Editing an antibody Fv against a histidine kinase

The target is a histidine kinase from Oscillospiraceae, possibly a single domain of it, and its residues carry no prefix: MDTAIKDGDFQTNGSGLPVRISGAQELLQRVMFRLTVKKGSFFYDQQLGSRLYTLKGSYGNREALSETAMQMVREALKPMAEVTPLGVRAGMTGPDQLSLTVSLLADRKQMELEVLI

The starting Fv has heavy (H:) and light (L:) chains, each numbered sequentially: VH: EVQLQESGPSLVKPSQTLSLTCSVTGDSIILSSNSWIRKFPGNKLEYMGYIGSLGSTSYHPSLKSRISITRDTSKNQYYLQLNSVTTEDTATYYCARLTEEYWGQGTSVTVSS VL: DIVLTQSPATLSVTPGDSVSLSCRASQSVLNELHWYQQKSHESPRLLIKYATQSSSGIPSRFSGSGSGTDFTLSINSVETEDFGMYFCQQNLFRPHTFGGGTKLEIK

The two are predicted to dock like this:
Amino acid sequence: MDTAIKDGDFQTNGSGLPVRISGAQELLQRVMFRLTVKKGSFFYDQQLGSRLYTLKGSYGNREALSETAMQMVREALKPMAEVTPLGVRAGMTGPDQLSLTVSLLADRKQMELEVLI
Amino acid sequence: EVQLQESGPSLVKPSQTLSLTCSVTGDSIILSSNSWIRKFPGNKLEYMGYIGSLGSTSYHPSLKSRISITRDTSKNQYYLQLNSVTTEDTATYYCARLTEEYWGQGTSVTVSS
Amino acid sequence: DIVLTQSPATLSVTPGDSVSLSCRASQSVLNELHWYQQKSHESPRLLIKYATQSSSGIPSRFSGSGSGTDFTLSINSVETEDFGMYFCQQNLFRPHTFGGGTKLEIK
Repeated sequence: MDTAIKDGDFQTNGSGLPVRISGAQELLQRVMFRLTVKKGSFFYDQQLGSRLYTLKGSYGNREALSETAMQMVREALKPMAEVTPLGVRAGMTGPDQLSLTVSLLADRKQMELEVLI
Repeated sequence: EVQLQESGPSLVKPSQTLSLTCSVTGDSIILSSNSWIRKFPGNKLEYMGYIGSLGSTSYHPSLKSRISITRDTSKNQYYLQLNSVTTEDTATYYCARLTEEYWGQGTSVTVSS
Repeated sequence: DIVLTQSPATLSVTPGDSVSLSCRASQSVLNELHWYQQKSHESPRLLIKYATQSSSGIPSRFSGSGSGTDFTLSINSVETEDFGMYFCQQNLFRPHTFGGGTKLEIK
């Protein structure tokens, strides 16, 4: 995961100074990993991952889908002190696929991540 | 102060490829999902697809065979390509964030021989 | 695809009137229903998110209600700057879909 940042690059801002953006991509990749791994499936750390997979195929309380997903996101990302989850929009791409738009705050910047479960 | 601005041709001939650019200022495109939406004559809006913060794409099923959304992070731009256009692709095209809180001004594209 | 049916298609009113715009979904979208305003020659503007929550900077005369399949956008005391198109949008199911719009025009 952390070796997957191959395109580490810089962009200039309006002042002409380089801005490191590869750190943000690396952070989002780490968040993606924590949200997509099933909690309890990684043998070196059984608390790693999320329970989001349990939301697939069963929507008994659809009014709370985004709220329930948000609780699971907060649980999964709790070990990442550098990240604050701001919100989750949960959607459906099919009867057995959950999509999430996750908003988060890191280093005073608001970020957004699309996750498929 | 995030701003999005569409650019590209206003006239494209049938069977050609429509290519549009969204230029983004005020924030990096790798921090969010970036989408394309179009408005047909008669005020019908269609969500065409997006490119996510990590580069994955999602497209409207009716367009999947001929749409491509790509990006150039060094230019802070993302792009729409729509192949094999017909007069039914005549519309105003908008770039927008996936949460739809930031929209470009729109660019009018006519497909005509 | 989830079909969003907006009614009426056109609503003619005098400034100062209070109005309600309807959006009905073909199946439940929970509270994942959002309202946009588009004035002539402008980009759409998000008014109401999650059926009932005002977007930042939106005048208090705009309010939303409903859940499931039936949703309402209310405008209390329409002002001249409010004339234009209003769209509902759902993003619970993909593809994300928009309603056909309601045109709010001066009587």

Every structure and every effect on binding described here is a computer prediction, not a measurement.

1. In CDR-H1, H:Leu31 rests against the target's Met111 and makes a backbone hydrogen bond with Glu112. What does H:Leu31Phe do? The variant is a far poorer predicted binder than the starting design, which remains the reference. No reliable bound arrangement emerges. A rigid ring may not fit where the backbone lies so close to the target strand.

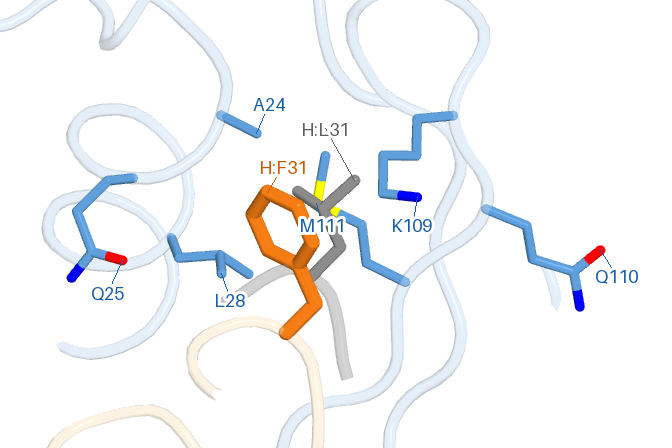
H:Leu31Phe near Met111, Lys109 and Gln25, with the old side chain in gray, the new one in orange and target residues in blue. These views use one predicted model apiece and draw its polar contacts as dashes; a bond that most other predictions lack is treated as absent in the text.

2. L:Arg94 in CDR-L3 forms a salt bridge with Glu114, hydrogen bonds to Ser99 and the Met92 backbone, and lies against Thr93. How does L:Arg94Tyr fare? It is predicted to be tolerated, with no gain, so the reference stands. Tyrosine keeps the backbone bond and the Thr93 contact but loses Ser99 and Glu114, while H:Leu54 leaves Leu28 and L:Leu30 leaves Arg62. The charge seems dispensable when a large side chain still covers Thr93.

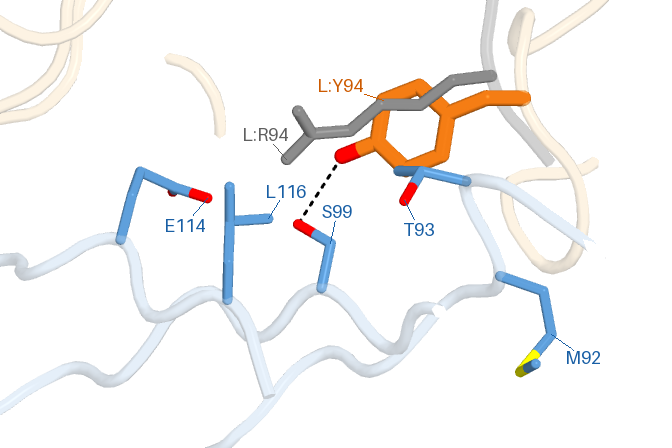
L:Arg94Tyr with the target's Met92, Thr93, Ser99 and Glu114.

3. L:Leu30 in CDR-L1 leans on the helical residues Arg62 and Glu63. What follows from the polar replacement L:Leu30Asn? The variant ranks level with the reference and is not kept. Asparagine only grazes Arg62. H:Ile30 gains Ala24, but H:Tyr50 loses Glu114, H:Glu100 loses Arg89 and L:Glu32 loses Ser66. A hydrophobic side chain beside this charged patch apparently contributes little.

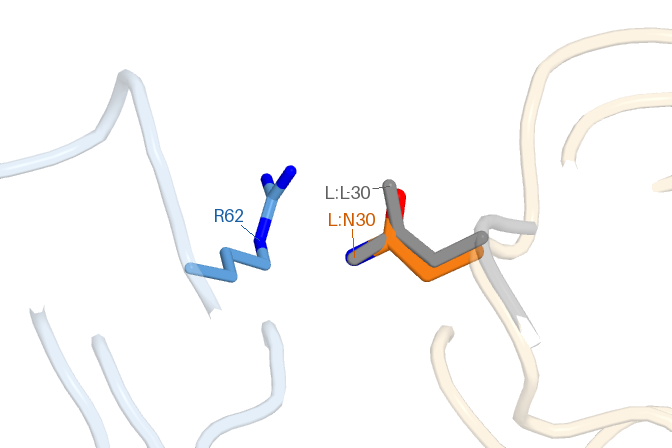
L:Leu30Asn beside the target's Arg62, with the old binder laid onto the new pose.

4. L:Leu92 in CDR-L3 meets Met92 through both its side chain and a backbone hydrogen bond. Does swapping it for its isomer, L:Leu92Ile, matter? The predicted effect is strongly negative, and the edit is dropped. The complex can no longer be modelled with confidence. Isoleucine branches at the beta carbon, right beside the main chain, which could disturb the backbone pairing with Met92.

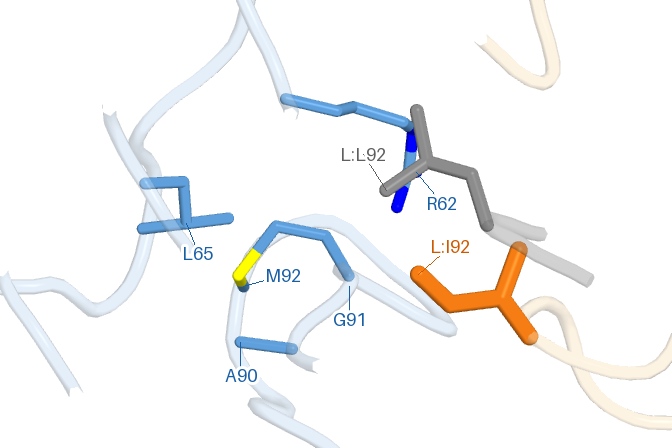
L:Leu92Ile with the target's Arg62, Ala90, Gly91 and Met92.

5. H:Ile30 in CDR-H1 sits against Ile21 and Gln25 on a target helix. What about H:Ile30Thr, which is smaller and more polar? It scores about the same as the reference, which stays in place. Threonine holds on to Gln25 and gives up Ile21, suggesting that little depends on the hydrophobic contact with Ile21.

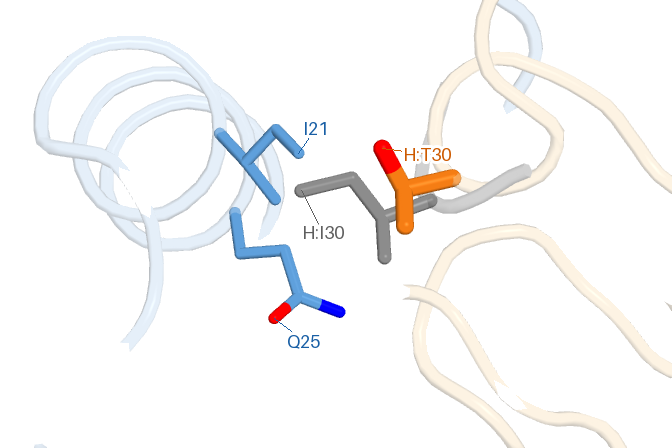
H:Ile30Thr next to the target's Ile21 and Gln25.

6. The ring of L:Phe93 in CDR-L3 lies against Met92. How does the design respond to L:Phe93Val? The predicted effect is neutral, and phenylalanine stays. Valine scarcely reaches Met92, and the pose shifts: L:Leu92 picks up Gly91, while L:Glu32 leaves Ser66 and takes over the Arg89 salt bridge from H:Glu100. These gains may offset the lost packing, or the ring may simply not be essential.

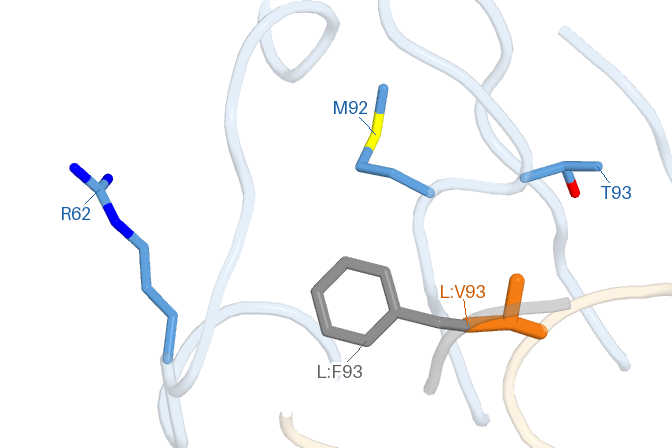
L:Phe93Val with the target's Arg62, Met92 and Thr93.

7. H:Ser53 in CDR-H2 hydrogen bonds through its backbone to Gln25 and through its hydroxyl to the backbone of Glu112. What happens with H:Ser53Asp? The edit is predicted to be severely damaging and is discarded. No trustworthy pose is found. Aspartate is larger than serine and cannot donate the same hydrogen bond, and it would bring negative charge toward Glu112 and Glu114.

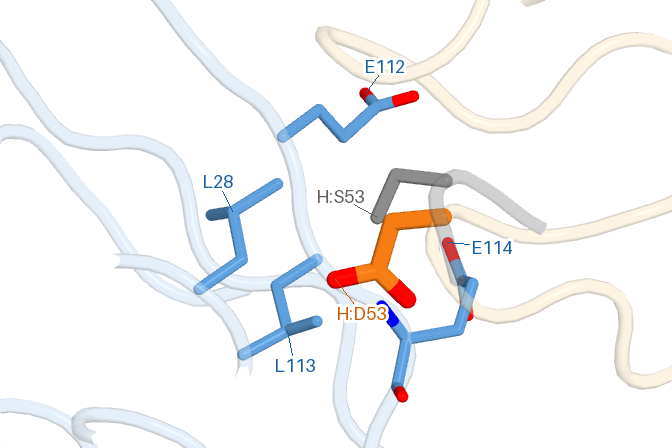
H:Ser53Asp near the target's Leu28, Glu112, Leu113 and Glu114, with the variant laid onto the earlier pose.

8. Back at H:Leu31, with its Met111 contact and its backbone bond to Glu112, what does the flexible, charged side chain of H:Leu31Glu bring? This variant ranks far worse, leaving the reference unchanged. Its placement on the target is uncertain. A carboxylate is probably a poor partner for methionine, and together with the phenylalanine result this suggests that the site needs both leucine's shape and its nonpolar character.

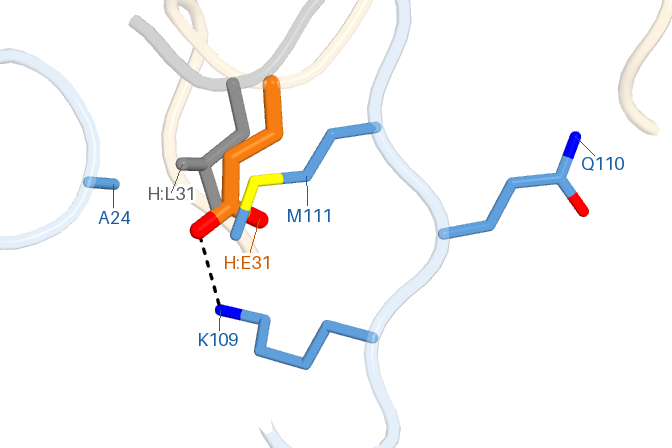
H:Leu31Glu with the target's Ala24, Lys109, Gln110 and Met111.

9. H:Leu98 in CDR-H3 only brushes Arg89, Thr101, Glu112 and Glu114. What should we expect of H:Leu98Glu? It scores far below the reference and is set aside. The prediction settles on no dependable complex. Although Arg89 is nearby, the new carboxylate would also face the target's glutamates, so repulsion is a plausible cause. Leucine may also support the loop's shape.

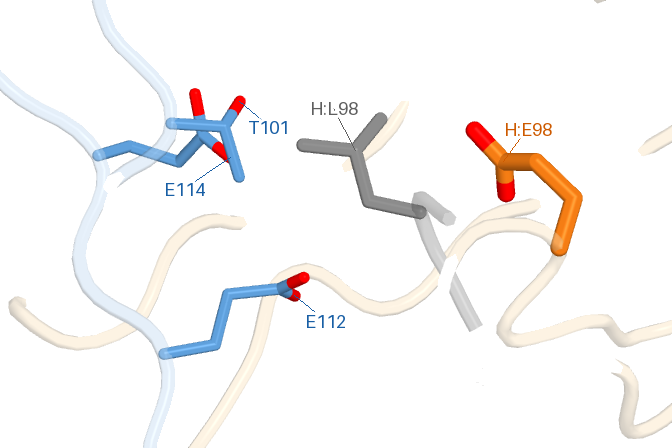
H:Leu98Glu near the target's Thr101, Glu112 and Glu114, with the variant laid onto the earlier pose.

10. L:Tyr50 in CDR-L2 makes light contact with Val88 and Arg89. What does removing its side chain with L:Tyr50Gly do? The edit is predicted to be tolerated but brings no advantage, so tyrosine is retained. Glycine has no lasting contact with the target, and the salt bridge from H:Glu100 to Arg89 disappears. Neither the ring nor that bridge seems essential in this design.

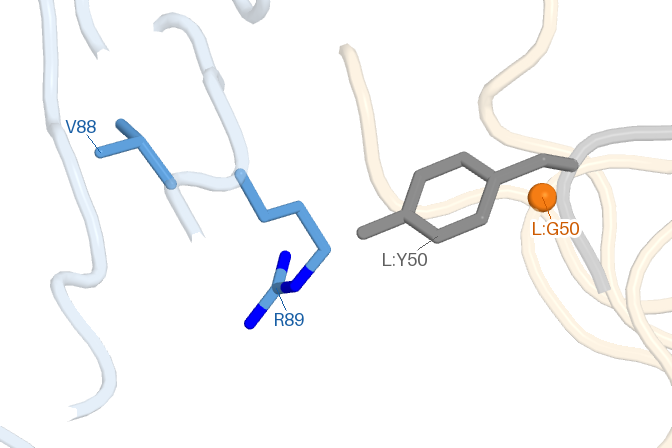
L:Tyr50Gly beside the target's Val88 and Arg89.

11. H:Ser53 bonds to Gln25 and the Glu112 backbone. What if the hydroxyl is kept and a methyl group added, as in H:Ser53Thr? The result is a much poorer predicted binder, and serine stays. Again there is no convincing pose. Threonine is uncharged and can donate a hydrogen bond, so lack of room is the likelier problem, one that aspartate would share.

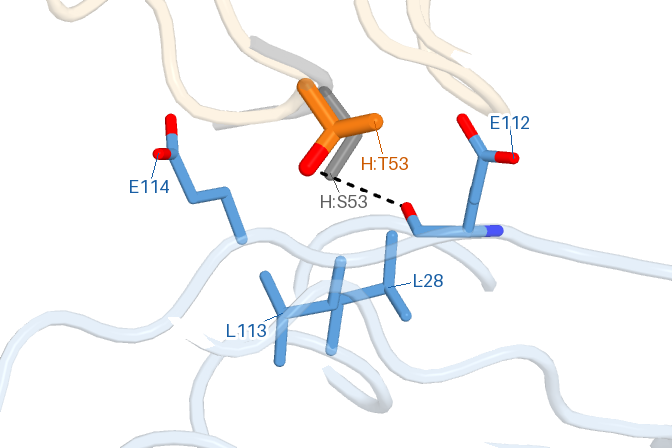
H:Ser53Thr with the target's Leu28, Glu112, Leu113 and Glu114.

12. L:Leu92 touches Met92 and pairs with its backbone. How does an aromatic ring do there, in L:Leu92Phe? The predicted effect is strongly positive, and this variant becomes the reference. Phenylalanine preserves the backbone bond and spreads across Arg62, Ala90, Gly91 and Met92. The pose shifts, H:Ile30 gains Ala24, and L:Glu32 leaves Ser66 to replace H:Glu100 as the partner of Arg89. A similar exchange accompanied L:Phe93Val without benefit, so the ring's own packing is the more likely source of the gain. Small residues such as alanine and glycine leave room for a flat ring, and phenylalanine avoids isoleucine's beta branch.

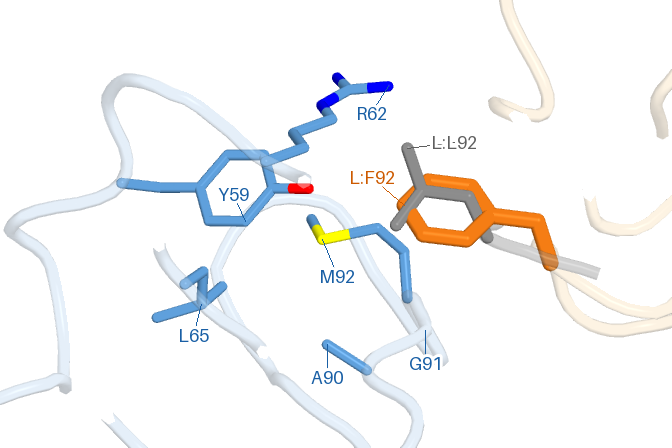
L:Leu92Phe with the target's Arg62, Ala90, Gly91 and Met92.

13. H:Gly52 in CDR-H2 has no persistent contact with the target. What comes of giving it a side chain with H:Gly52Asn? The variant is a better predicted binder and takes over as the reference, now carrying both L:Phe92 and H:Asn52. Asparagine lies against Glu114 and hydrogen bonds to it. Its amide probably helps by offering the carboxylate a neutral donor from previously unused space.

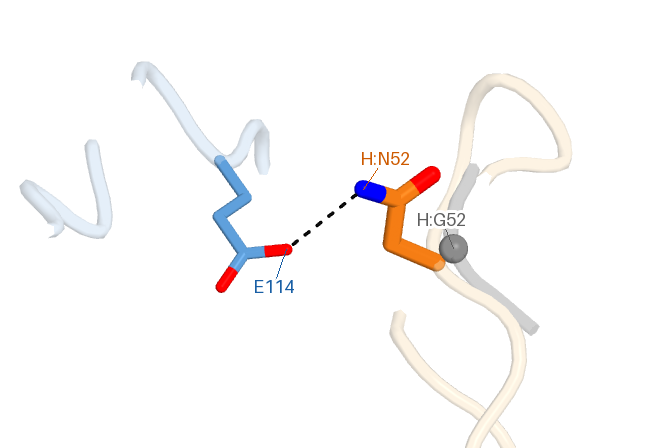
H:Gly52Asn beside the target's Glu114.

14. In this reference, H:Ser53 still donates a hydrogen bond to the Glu112 backbone. How does the nonpolar H:Ser53Val compare? It ranks far worse and is not adopted. The model cannot place the Fv with any assurance. Valine lacks the hydroxyl and is branched like threonine. Charged, polar and nonpolar replacements are all larger than serine and all fare badly, which points to a tight space.

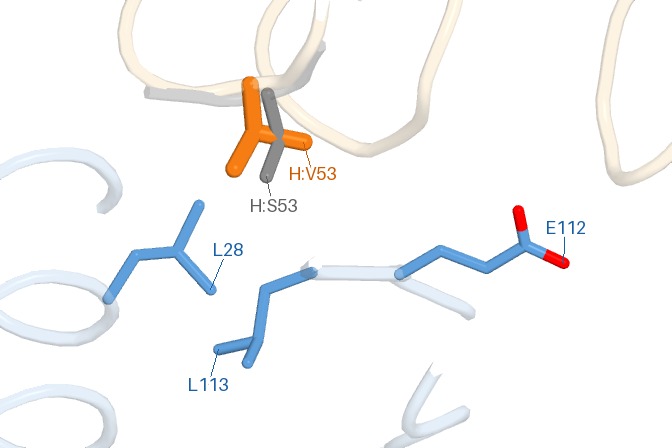
H:Ser53Val with the target's Leu28, Glu112 and Leu113.

15. L:Arg94 still reaches Thr93, Ser99 and Glu114 while pairing with the Met92 backbone. What is the effect of L:Arg94Gly? The variant scores below the reference, so arginine remains. Only the backbone bond survives at this position, and H:Leu54 loses Leu28. Tyrosine, tested in the starting design, also gave up Ser99, Glu114 and the Leu28 contact at no evident cost. The difference may therefore lie in uncovering Thr93, or in the flexibility that glycine adds to the loop.

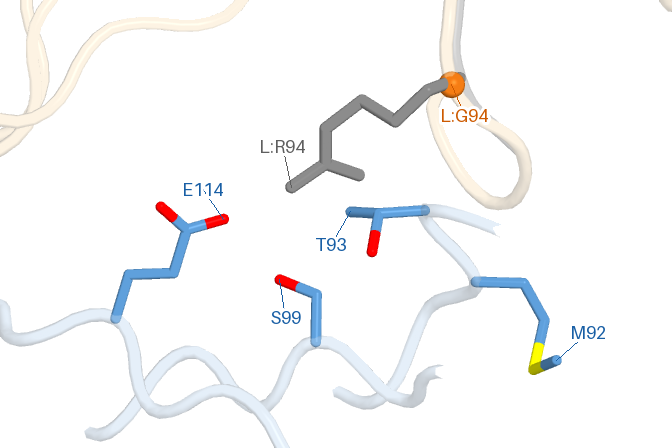
L:Arg94Gly with the target's Met92, Thr93, Ser99 and Glu114.

16. L:Phe93 continues to rest on Met92. What does a long, positively charged side chain do there, in L:Phe93Arg? The edit is predicted to be damaging, and the reference is kept. Arginine still lies against Met92, so the contacts do not explain the decline. Since valine was tolerated earlier, the charge, perhaps through its proximity to Arg62, is a likelier cause than the missing ring.

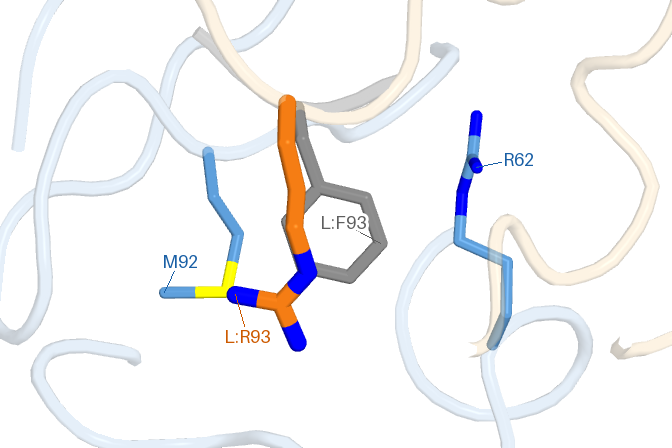
L:Phe93Arg near the target's Arg62 and Met92.

17. H:Ser32 in CDR-H1 makes only glancing contact with Glu112 in the reference. Does H:Ser32Thr change anything? The variant ranks alongside the reference and is not carried forward. Threonine forms a hydrogen bond with Glu112, but a bond that merely replaces one to water may yield little net benefit.

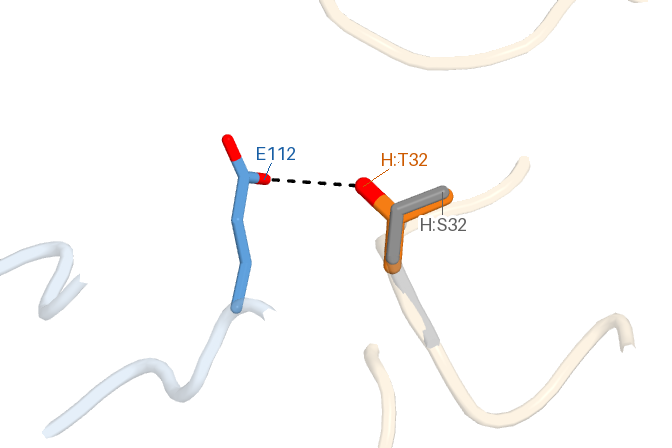
H:Ser32Thr next to the target's Glu112.

The best design combines L:Leu92Phe and H:Gly52Asn. It is a far better predicted binder than the start, and its interface is modelled with confidence.

Its sequence is: VH: EVQLQESGPSLVKPSQTLSLTCSVTGDSIILSSNSWIRKFPGNKLEYMGYINSLGSTSYHPSLKSRISITRDTSKNQYYLQLNSVTTEDTATYYCARLTEEYWGQGTSVTVSS VL: DIVLTQSPATLSVTPGDSVSLSCRASQSVLNELHWYQQKSHESPRLLIKYATQSSSGIPSRFSGSGSGTDFTLSINSVETEDFGMYFCQQNFFRPHTFGGGTKLEIK

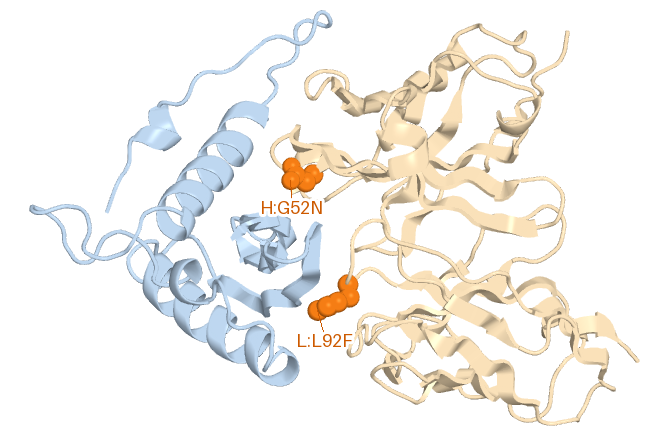
The final complex, with the target in pale blue, the binder in pale orange and the side chains that differ from the start as orange spheres.

What, then, does this target want? The predictions favor a binder that makes backbone hydrogen bonds to its strands, with L:Phe92 and L:Arg94 pairing with Met92 and H:Leu31 pairing with Glu112. Around these bonds, they favor an aromatic ring at L:92 over Arg62, Ala90 and Gly91, leucine at H:31 against Met111, and a small serine at H:53 bonding to the Glu112 backbone. Glu114 suits a neutral donor such as H:Asn52. L:94 does best with a substantial side chain over Thr93, and L:93 with a nonpolar one.

The final model also has H:Leu54 against Leu28, Met32 and Leu113, and salt bridges from H:Asp27 to Lys109 and from L:Glu32 to Arg89, though no edit tests these residues directly. The edits at H:30, H:32, L:30 and L:50 make little predicted difference.

The predictions argue against enlarging H:53, beta branching at L:92, a ring at H:31, arginine at L:93 and glycine at L:94. They also disfavor acidic side chains at H:31, H:53 and H:98, all close to the strand that carries Glu112 and Glu114.